# Tuning a minibinder against an ImmA/IrrE metallo-endopeptidase

The target is an ImmA/IrrE family metallo-endopeptidase from Alphaproteobacteria, possibly a single domain of it. Its site spans several helices, the loops beside them and some nearby strands. The binder has 63 residues, forming two helices joined by a loop.

Target sequence: MVSEIENAPDFSRKRQRLAALVAEFGYDVSKVILSLQKKTFNYLGQSFTSEGQSFPDGRIEIYYDPQMSDARLGCCLAHELQHVRYFVVRDAYRAEPSDGPLHRRFAKYVPELLAAQRGVSIYSNEHWDAWKSDAPPRLFSLELEEGESEPINETIAEVAKALYNWGPDVRINALWKEMHDAINEEHAALRSA

Starting binder: MSIRRKARKRLTLVRKLLRELTEREQARAQRPPLPKDPVRAELHAEERAELEKAERHLEAILA

Computed backbone of the complex, before any changes:
Amino acid sequence: MVSEIENAPDFSRKRQRLAALVAEFGYDVSKVILSLQKKTFNYLGQSFTSEGQSFPDGRIEIYYDPQMSDARLGCCLAHELQHVRYFVVRDAYRAEPSDGPLHRRFAKYVPELLAAQRGVSIYSNEHWDAWKSDAPPRLFSLELEEGESEPINETIAEVAKALYNWGPDVRINALWKEMHDAINEEHAALRSA
Amino acid sequence: MSIRRKARKRLTLVRKLLRELTEREQARAQRPPLPKDPVRAELHAEERAELEKAERHLEAILA
Repeated sequence: MVSEIENAPDFSRKRQRLAALVAEFGYDVSKVILSLQKKTFNYLGQSFTSEGQSFPDGRIEIYYDPQMSDARLGCCLAHELQHVRYFVVRDAYRAEPSDGPLHRRFAKYVPELLAAQRGVSIYSNEHWDAWKSDAPPRLFSLELEEGESEPINETIAEVAKALYNWGPDVRINALWKEMHDAINEEHAALRSA
Repeated sequence: MSIRRKARKRLTLVRKLLRELTEREQARAQRPPLPKDPVRAELHAEERAELEKAERHLEAILA
């Protein structure tokens, strides 16, 4: 059993580091917390621990791990922030008429095309493998019941992570990169309106 | 799809990602250094370690 006292200085240091990273991303520091919660999931007989979670209201939780590097905090944040951008654009998409400008811009990202290009990362591919509905996932759908994977949202967050991790050296699927950039452009436009 | 077929498909993906990671690391080594390169190299090493762990696990399933 790990002593809570032995981790207290490390927790405080990582919380301060995370706050600085949030500010560097230009996001609201009060919306992001370093959480003591742990969430796990299993895939092919191997257990994995979630690194964070984002909520539709813009809150972000990064799960504390004493073995997580400071560099990893940044990439986890990049992943979670992309979920928040996705939620903002999704809400605008769902609030406009079905023939509105967001529907027209994103019409080409049909479920079959997205599923065919799923190999962005192992983590995102697990969500595609776990998708059990007869209907394929649709872009900008509302989140399903608690505990269900939404593969498109997770894949686009993994694109943001890859861009953070690799910068000029990134090699990413062109369809997913294009969609990521479109979401971020629309998010920026919505923020400035 | 059987568990063995899922494991083979995932192993193919893991190996592809490892090759691509190595190629990107080599490309980084050939260009002028950038300020974020040390942080990124740390992340790339962590990613490689995770992919190699996944590879070993999948190979054990398929043994």

Binder helix 1 runs past the target's I122 and E126 toward W166 and D169, while helix 2 returns past A71 and R72 toward Q46. All structures and binding outcomes here are computed, not measured. Each round makes replacements in the template, meaning the best binder so far.

## Round 1: A27R, R40Y, E47H

If A27R, R40Y and E47H are made, the binder is predicted to bind far worse. In helix 2, R40 hydrogen-bonds to the backbone of target Y164, and E47 to target W166. Their aromatic successors give up those bonds and pack against the W166 region instead. In helix 1, R27 lands near the target's R171, another positive charge. Any of these could contribute, and the template stays.

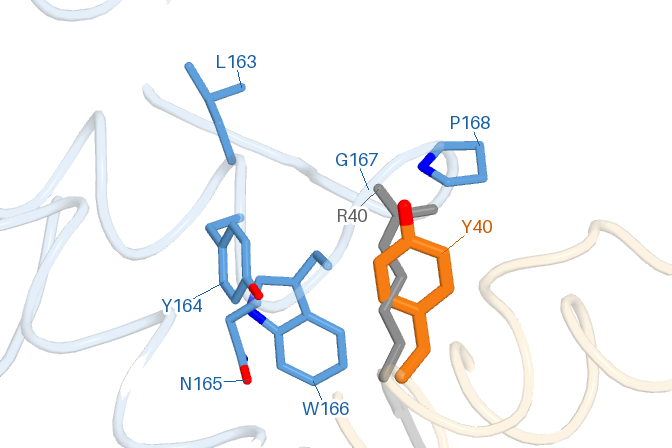
R40Y beside target residues L163 to P168, with the old side chain gray, the new one orange and the target blue. These views use one predicted model apiece and draw its polar contacts as dashes; the description keeps to bonds found in a majority of the models.

## Round 2: E25F, R28F, K53R

The E25F, R28F, K53R variant is expected to bind on par with the template. In helix 1, F25 only grazes the target's W166, where glutamate packed, and F28 rests on target D169 as arginine did. Position 53 in helix 2 stays marginal to target Q46. The rings seem to add little, so the template is unchanged.

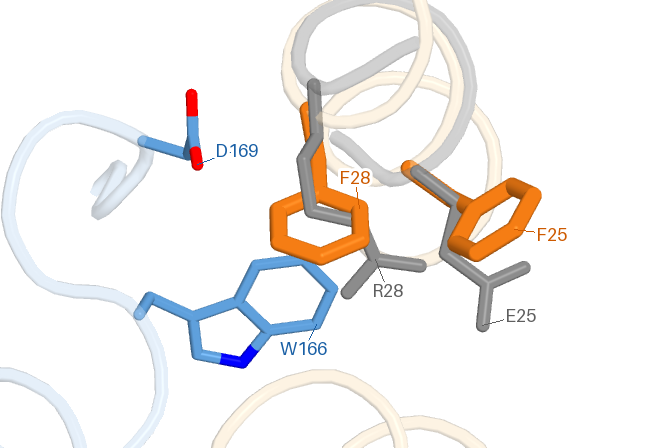
R28F and E25F with the target's W166 and D169.

## Round 3: E23D, L43G, E47Y, H57D

Predicted affinity following E23D, L43G, E47Y and H57D turns out lower. The shorter D23 in helix 1 loses the salt bridge to target R171. In helix 2, glycine gives up leucine's packing on target A71 and N165, Y47 loses the bond to W166, and D57 lets go of target L44 and Q46. With losses at every replaced position, blame cannot be assigned, and none is kept.

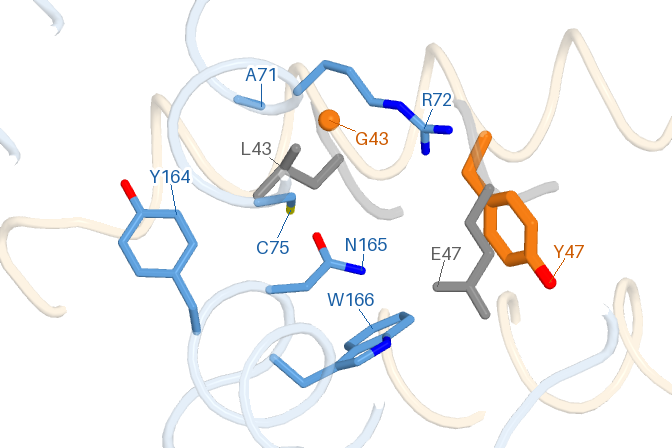
L43G and E47Y near target A71, R72, C75 and Y164 to W166.

## Round 4: A27R, H44E, A60G

Computed for A27R, H44E and A60G: tighter binding to the target. Where alanine hardly reached target D169, R27 hydrogen-bonds to its backbone and packs on R171 despite their like charges. In helix 2, E44 still packs on target W166 but drops histidine's bond to the N165 backbone, which binder R40 now takes up. Position 60 has no lasting contact either way.

Arginine's reach may help, but A27R was also in round 1, so the credit stays with the set. This becomes the template.

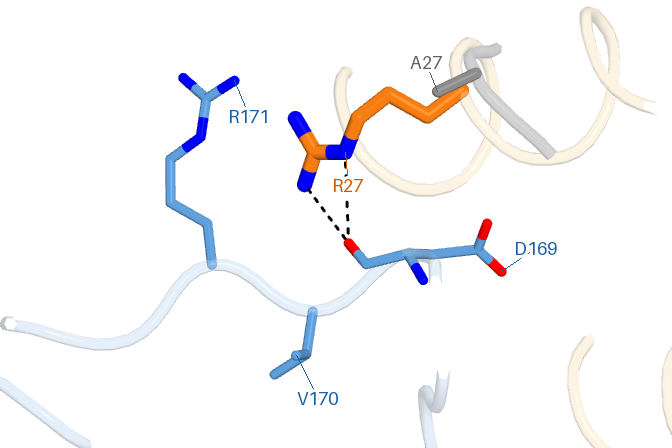
A27R beside the target's D169, V170 and R171.

## Round 5: R40Y, E47H

If R40Y and E47H are engineered into this binder, the target is expected to find it a much looser partner. Y40 spreads across target N165 to P168 but forfeits arginine's backbone bond to N165. H47 packs on target W166, which E47 now only brushes. The extra packing apparently does not pay in this setting, and the template stays.

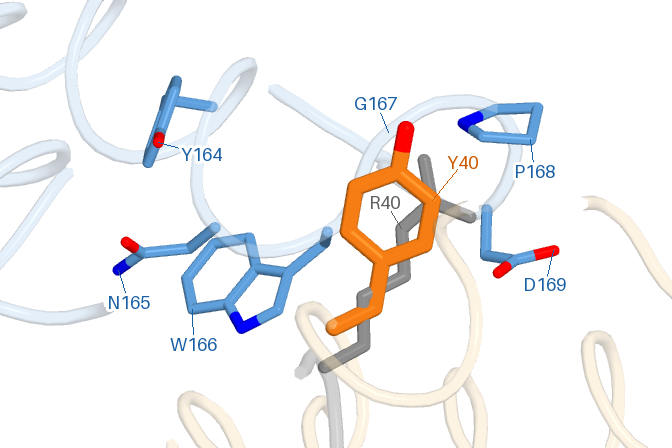
R40Y against target residues Y164 to D169.

## Round 6: R5E, L17A

Versus the template, R5E with L17A is predicted to bind better. Both lie in helix 1. Position 5 has no stable target contact before or after, while A17 keeps touching target I122 but loses S121. Binder V14 and L51 also come off I122, and K9 gains packing on target D129.

These contacts don't readily explain the gain, though a smaller side chain might let the helix settle differently. Both replacements enter the template.

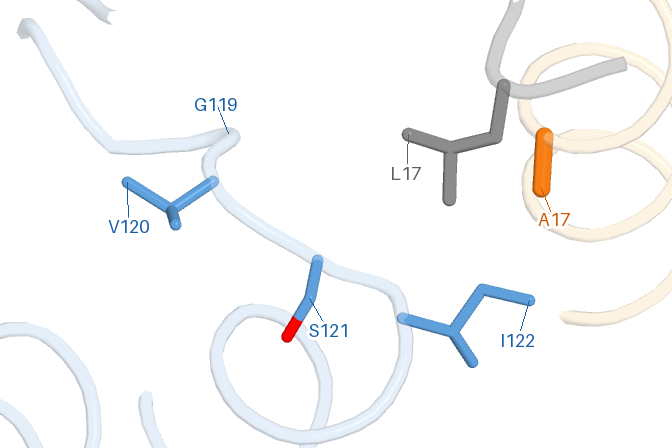
L17A next to target residues G119 to I122.

## Round 7: Q30S, E47H

If Q30S and E47H are made, the binder is predicted to bind much worse. Q30, at the end of helix 1, has no regular target partner, and E47 only skims target W166. The variant has no reliable docked arrangement, so its new contacts cannot be read. E47H is suspect after rounds 1 and 5, but has never been tested alone. The template stays.

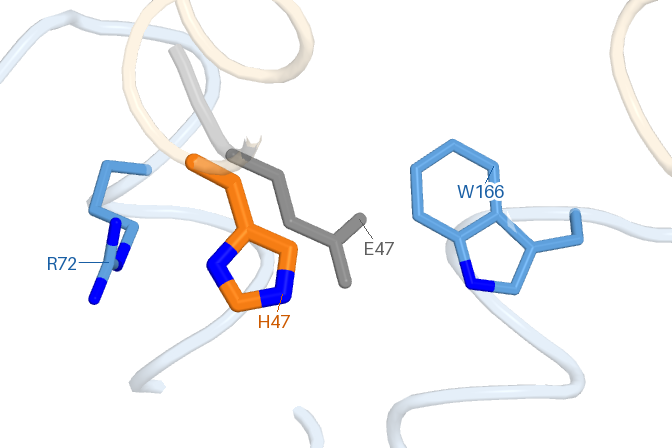
E47H with target R72 and W166, the variant overlaid on the template's pose.

## Round 8: V39T, R40Y, E47H

The V39T, R40Y, E47H variant is expected to bind far more weakly than the template. V39, early in helix 2, lightly touches target A71, and R40 supplies the backbone bond to target N165. Again the binder cannot be placed with confidence. Threonine at 39 does not rescue the aromatic pair here, and nothing is kept.

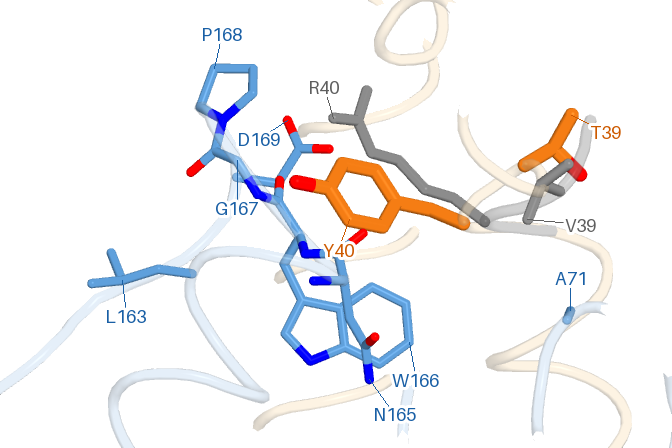
R40Y and V39T near target A71 and N165 to D169, the variant overlaid on the template's pose.

## Round 9: L21A, V39T, R40Y, E47H

Predicted affinity following L21A, V39T, R40Y and E47H turns out higher. Y40 trades arginine's backbone bond for a broad contact with target N165, W166, G167 and P168. H47 packs on W166, and binder E44 gains a hydrogen bond to it. Aromatic rings suit such a tryptophan and proline surface. T39, like valine, only skims target A71.

The sole difference from round 8 is L21A in helix 1, so it makes the difference in this background. Yet neither leucine nor alanine there holds a target contact. The effect is presumably indirect, perhaps making room for neighbouring side chains. All four replacements enter the template.

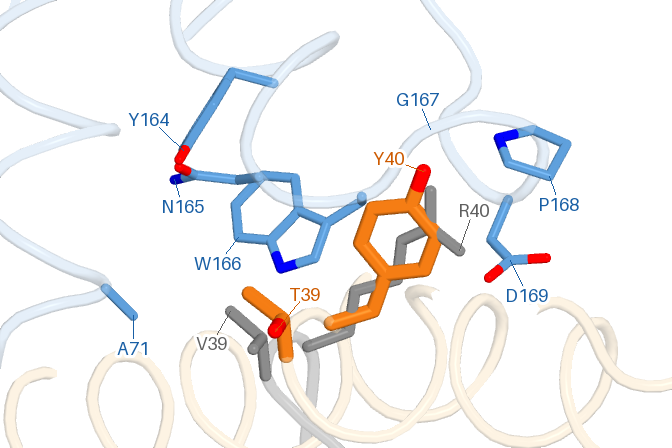
R40Y and V39T with target A71 and Y164 to D169.

## Round 10: R10V, R28T

Computed for R10V and R28T: far weaker binding. Both lie in helix 1, where R10 packs on the target's Y43 and L44 and forms a salt bridge with E126, while R28 rests on target D169. No trustworthy pose emerges. Valine has neither arginine's reach nor its charge, and position 28 tolerated a change in round 2, so R10V is the likelier culprit. The template stays.

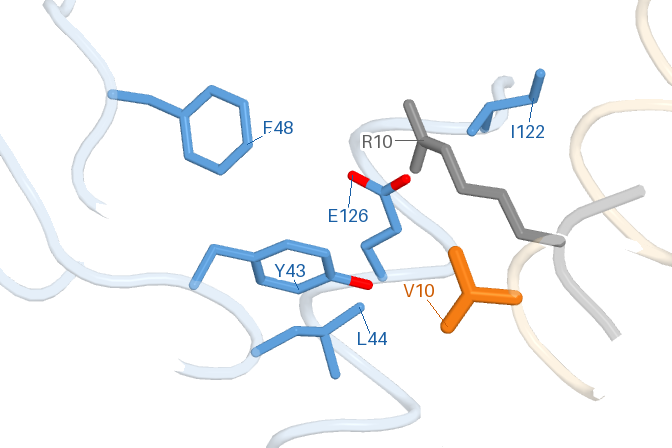
R10V among target Y43, L44, F48, I122 and E126.

## Round 11: L13F, R28M, Y40F, L43Y

If L13F, R28M, Y40F and L43Y are engineered in, the target is expected to find the binder a far looser partner. L13 in helix 1 fits against target I122 and N125, and L43 against target A71, Y164 and N165. Larger rings may crowd both spots. The other replacements remove a charge beside target D169 and a hydroxyl from the ring covering N165 to P168. Without a dependable pose the causes stay unresolved, and the template stands.

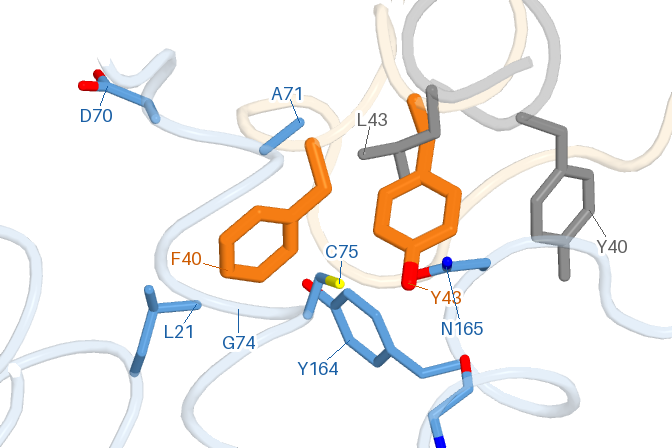
Y40F and L43Y near target A71, C75, Y164 and N165, the variant overlaid on the template's pose.

## Round 12: L13N, A17L, Y40E, E50L

Versus the template, the L13N, A17L, Y40E, E50L variant is modelled to bind far worse. Asparagine puts a polar group where leucine met target I122, and L17 restores bulk nearby. E40 removes the ring lying on target N165 to P168, while L50 in helix 2 cannot keep the salt bridge to target R72. All are plausible costs, but the variant's placement is uncertain. The template stays.

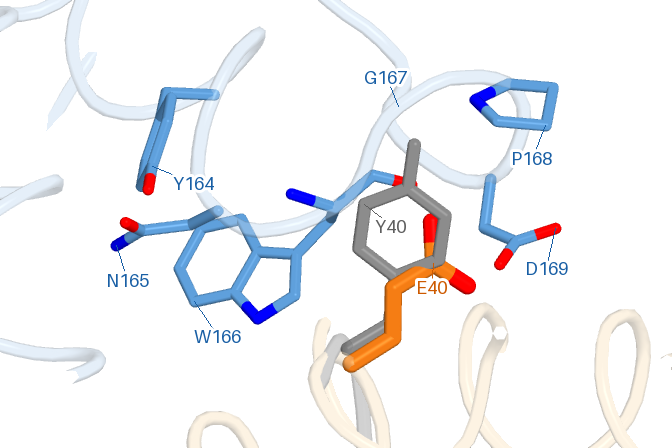
Y40E by target Y164 to D169, the variant overlaid on the template's pose.

## Round 13: R27F, T39V, L43I

If R27F, T39V and L43I are made, the binder is predicted to bind about equally well. F27 packs on target D169, losing arginine's backbone bond but also its like-charge encounter with R171. Binder R28 gains a salt bridge to D169. I43 keeps target A71 and N165 and swaps Y164 for C75, while V39 drifts off A71. The trades seem to balance, so the template is retained.

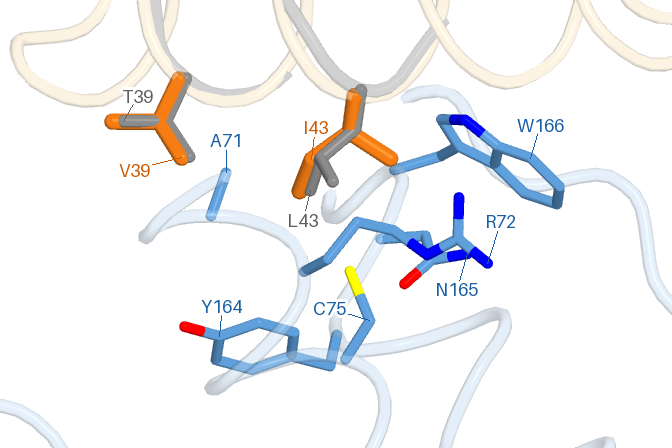
L43I and T39V with target A71, R72, C75 and Y164 to W166.

## Round 14: I3Y, L13H, R24K, E46V

The I3Y, L13H, R24K, E46V variant is predicted to show much weaker binding than the template. In helix 1, I3 just reaches target L44, L13 packs on I122 and N125, and R24 lies across target W166, D169 and V170. Lysine lacks arginine's flat stacking group, histidine is more polar than leucine, and V46 in helix 2 cannot hydrogen-bond to target S69 as glutamate did. With no credible pose these remain guesses, and the template stays.

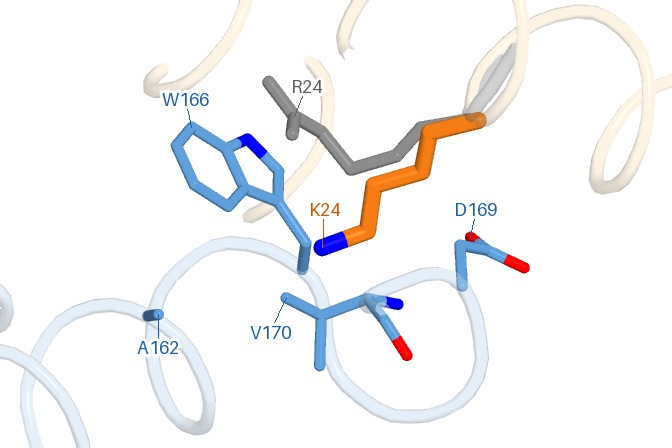
R24K near target A162, W166, D169 and V170, the variant overlaid on the template's pose.

## Round 15: R31F, E42R, A54S

Predicted affinity following R31F, E42R and A54S turns out far lower. R31, in the binder's loop, packs on target P168 and pairs with D169, a salt bridge phenylalanine cannot make. In helix 2, E42 only borders target S69 and A71, and A54 borders Q46. That points tentatively to R31F, although the variant cannot be docked reliably. Nothing carries forward.

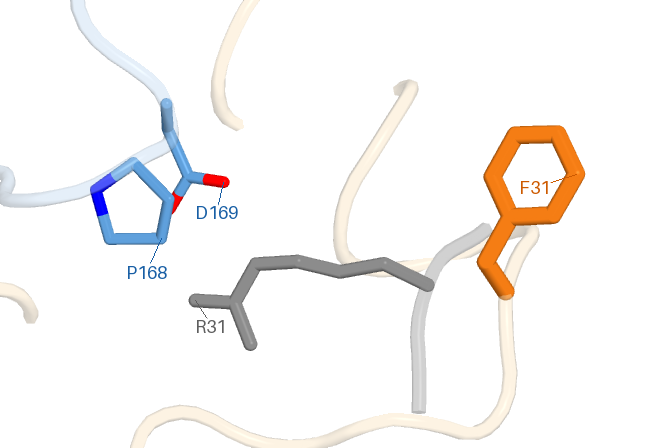
R31F with target P168 and D169, the variant overlaid on the template's pose.

## Round 16: K36E, L43M

Computed for K36E and L43M: much weaker binding, with no convincing pose. K36, at the start of helix 2, only brushes target Y164, while L43 packs on target A71, Y164 and N165. The charge reversal may be unwelcome, or flexible methionine may fit less well than branched leucine or isoleucine. The old contacts don't settle which, and the template stays.

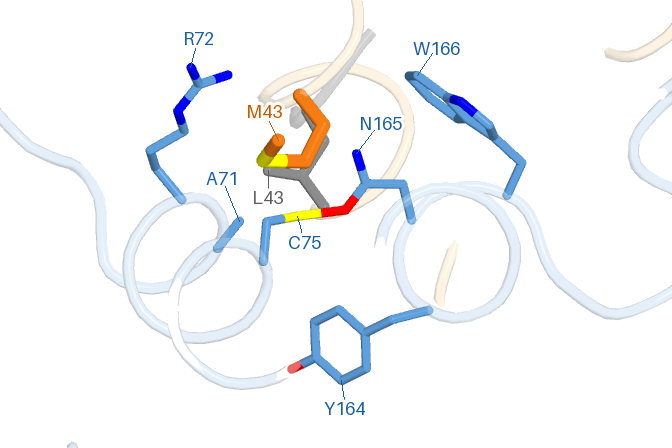
L43M beside target A71, R72, C75 and Y164 to W166.

## Round 17: R10L, V14I, K36E

If R10L, V14I and K36E are engineered in, the target is predicted to find the binder a far looser partner. The pose shifts: L10 packs on target V110 instead of Y43, L44 and E126, and I14 grazes target L113 rather than I122. E36 loses lysine's light touch on target Y164. Together with round 10, this suggests R10 helps position helix 1, though K36E has also accompanied a loss before. The template stays.

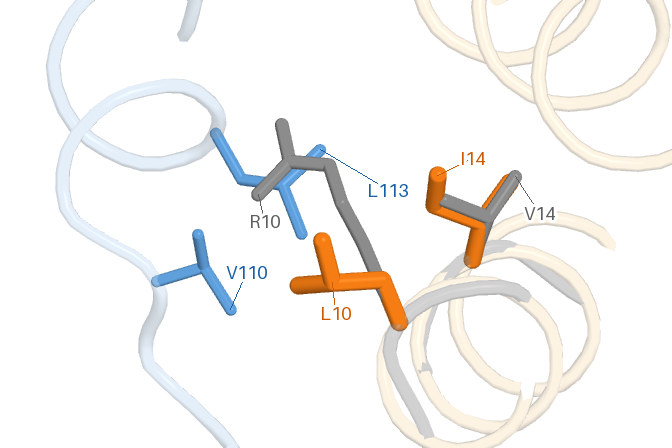
R10L and V14I near target V110 and L113, with the old binder overlaid on the new pose.

## The best design

The round 9 template is best overall, with a confidently modelled interface and far better predicted binding than the start. It carries R5E, L17A, L21A, A27R, V39T, R40Y, H44E, E47H and A60G.

Final binder: MSIREKARKRLTLVRKALREATEREQRRAQRPPLPKDPTYAELEAEHRAELEKAERHLEGILA

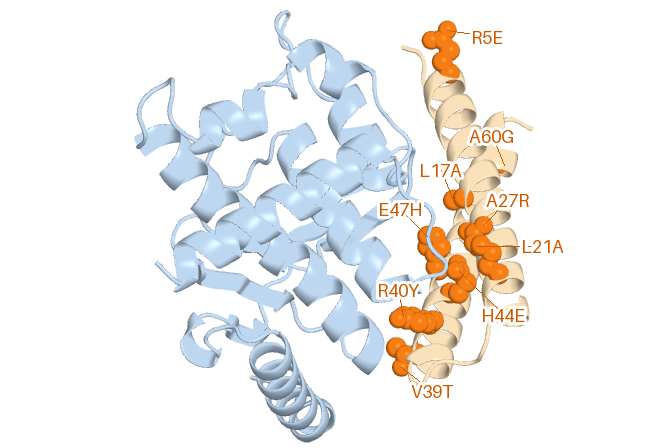
The whole final complex, target pale blue and binder pale orange, with side chains that differ from the start as orange spheres.

## What this target wants

The predictions favor surrounding the target's N165 to D169 stretch. Binder Y40 and H47 supply rings, E44 a hydrogen bond to W166, and R24 and R31 long, positive side chains beside D169. The Y40 and H47 pair pays off only in the design that also has alanine at 21.

Elsewhere they favor arginine at binder position 10 for target E126, leucine at 13 for I122, and leucine or isoleucine at 43 for A71. The best design also keeps E46 for target S69, E50 for R72 and H57 for the target's L44 backbone, with small alanine at 17. Binder positions 27, 28 and 39 look more forgiving.

The predictions argue against hydrophobic replacements of binder R10 or R31, aromatic or polar residues at 13, glycine, tyrosine or methionine at 43, and glutamate at 36. All were tried alongside other replacements, so each warning is an inference.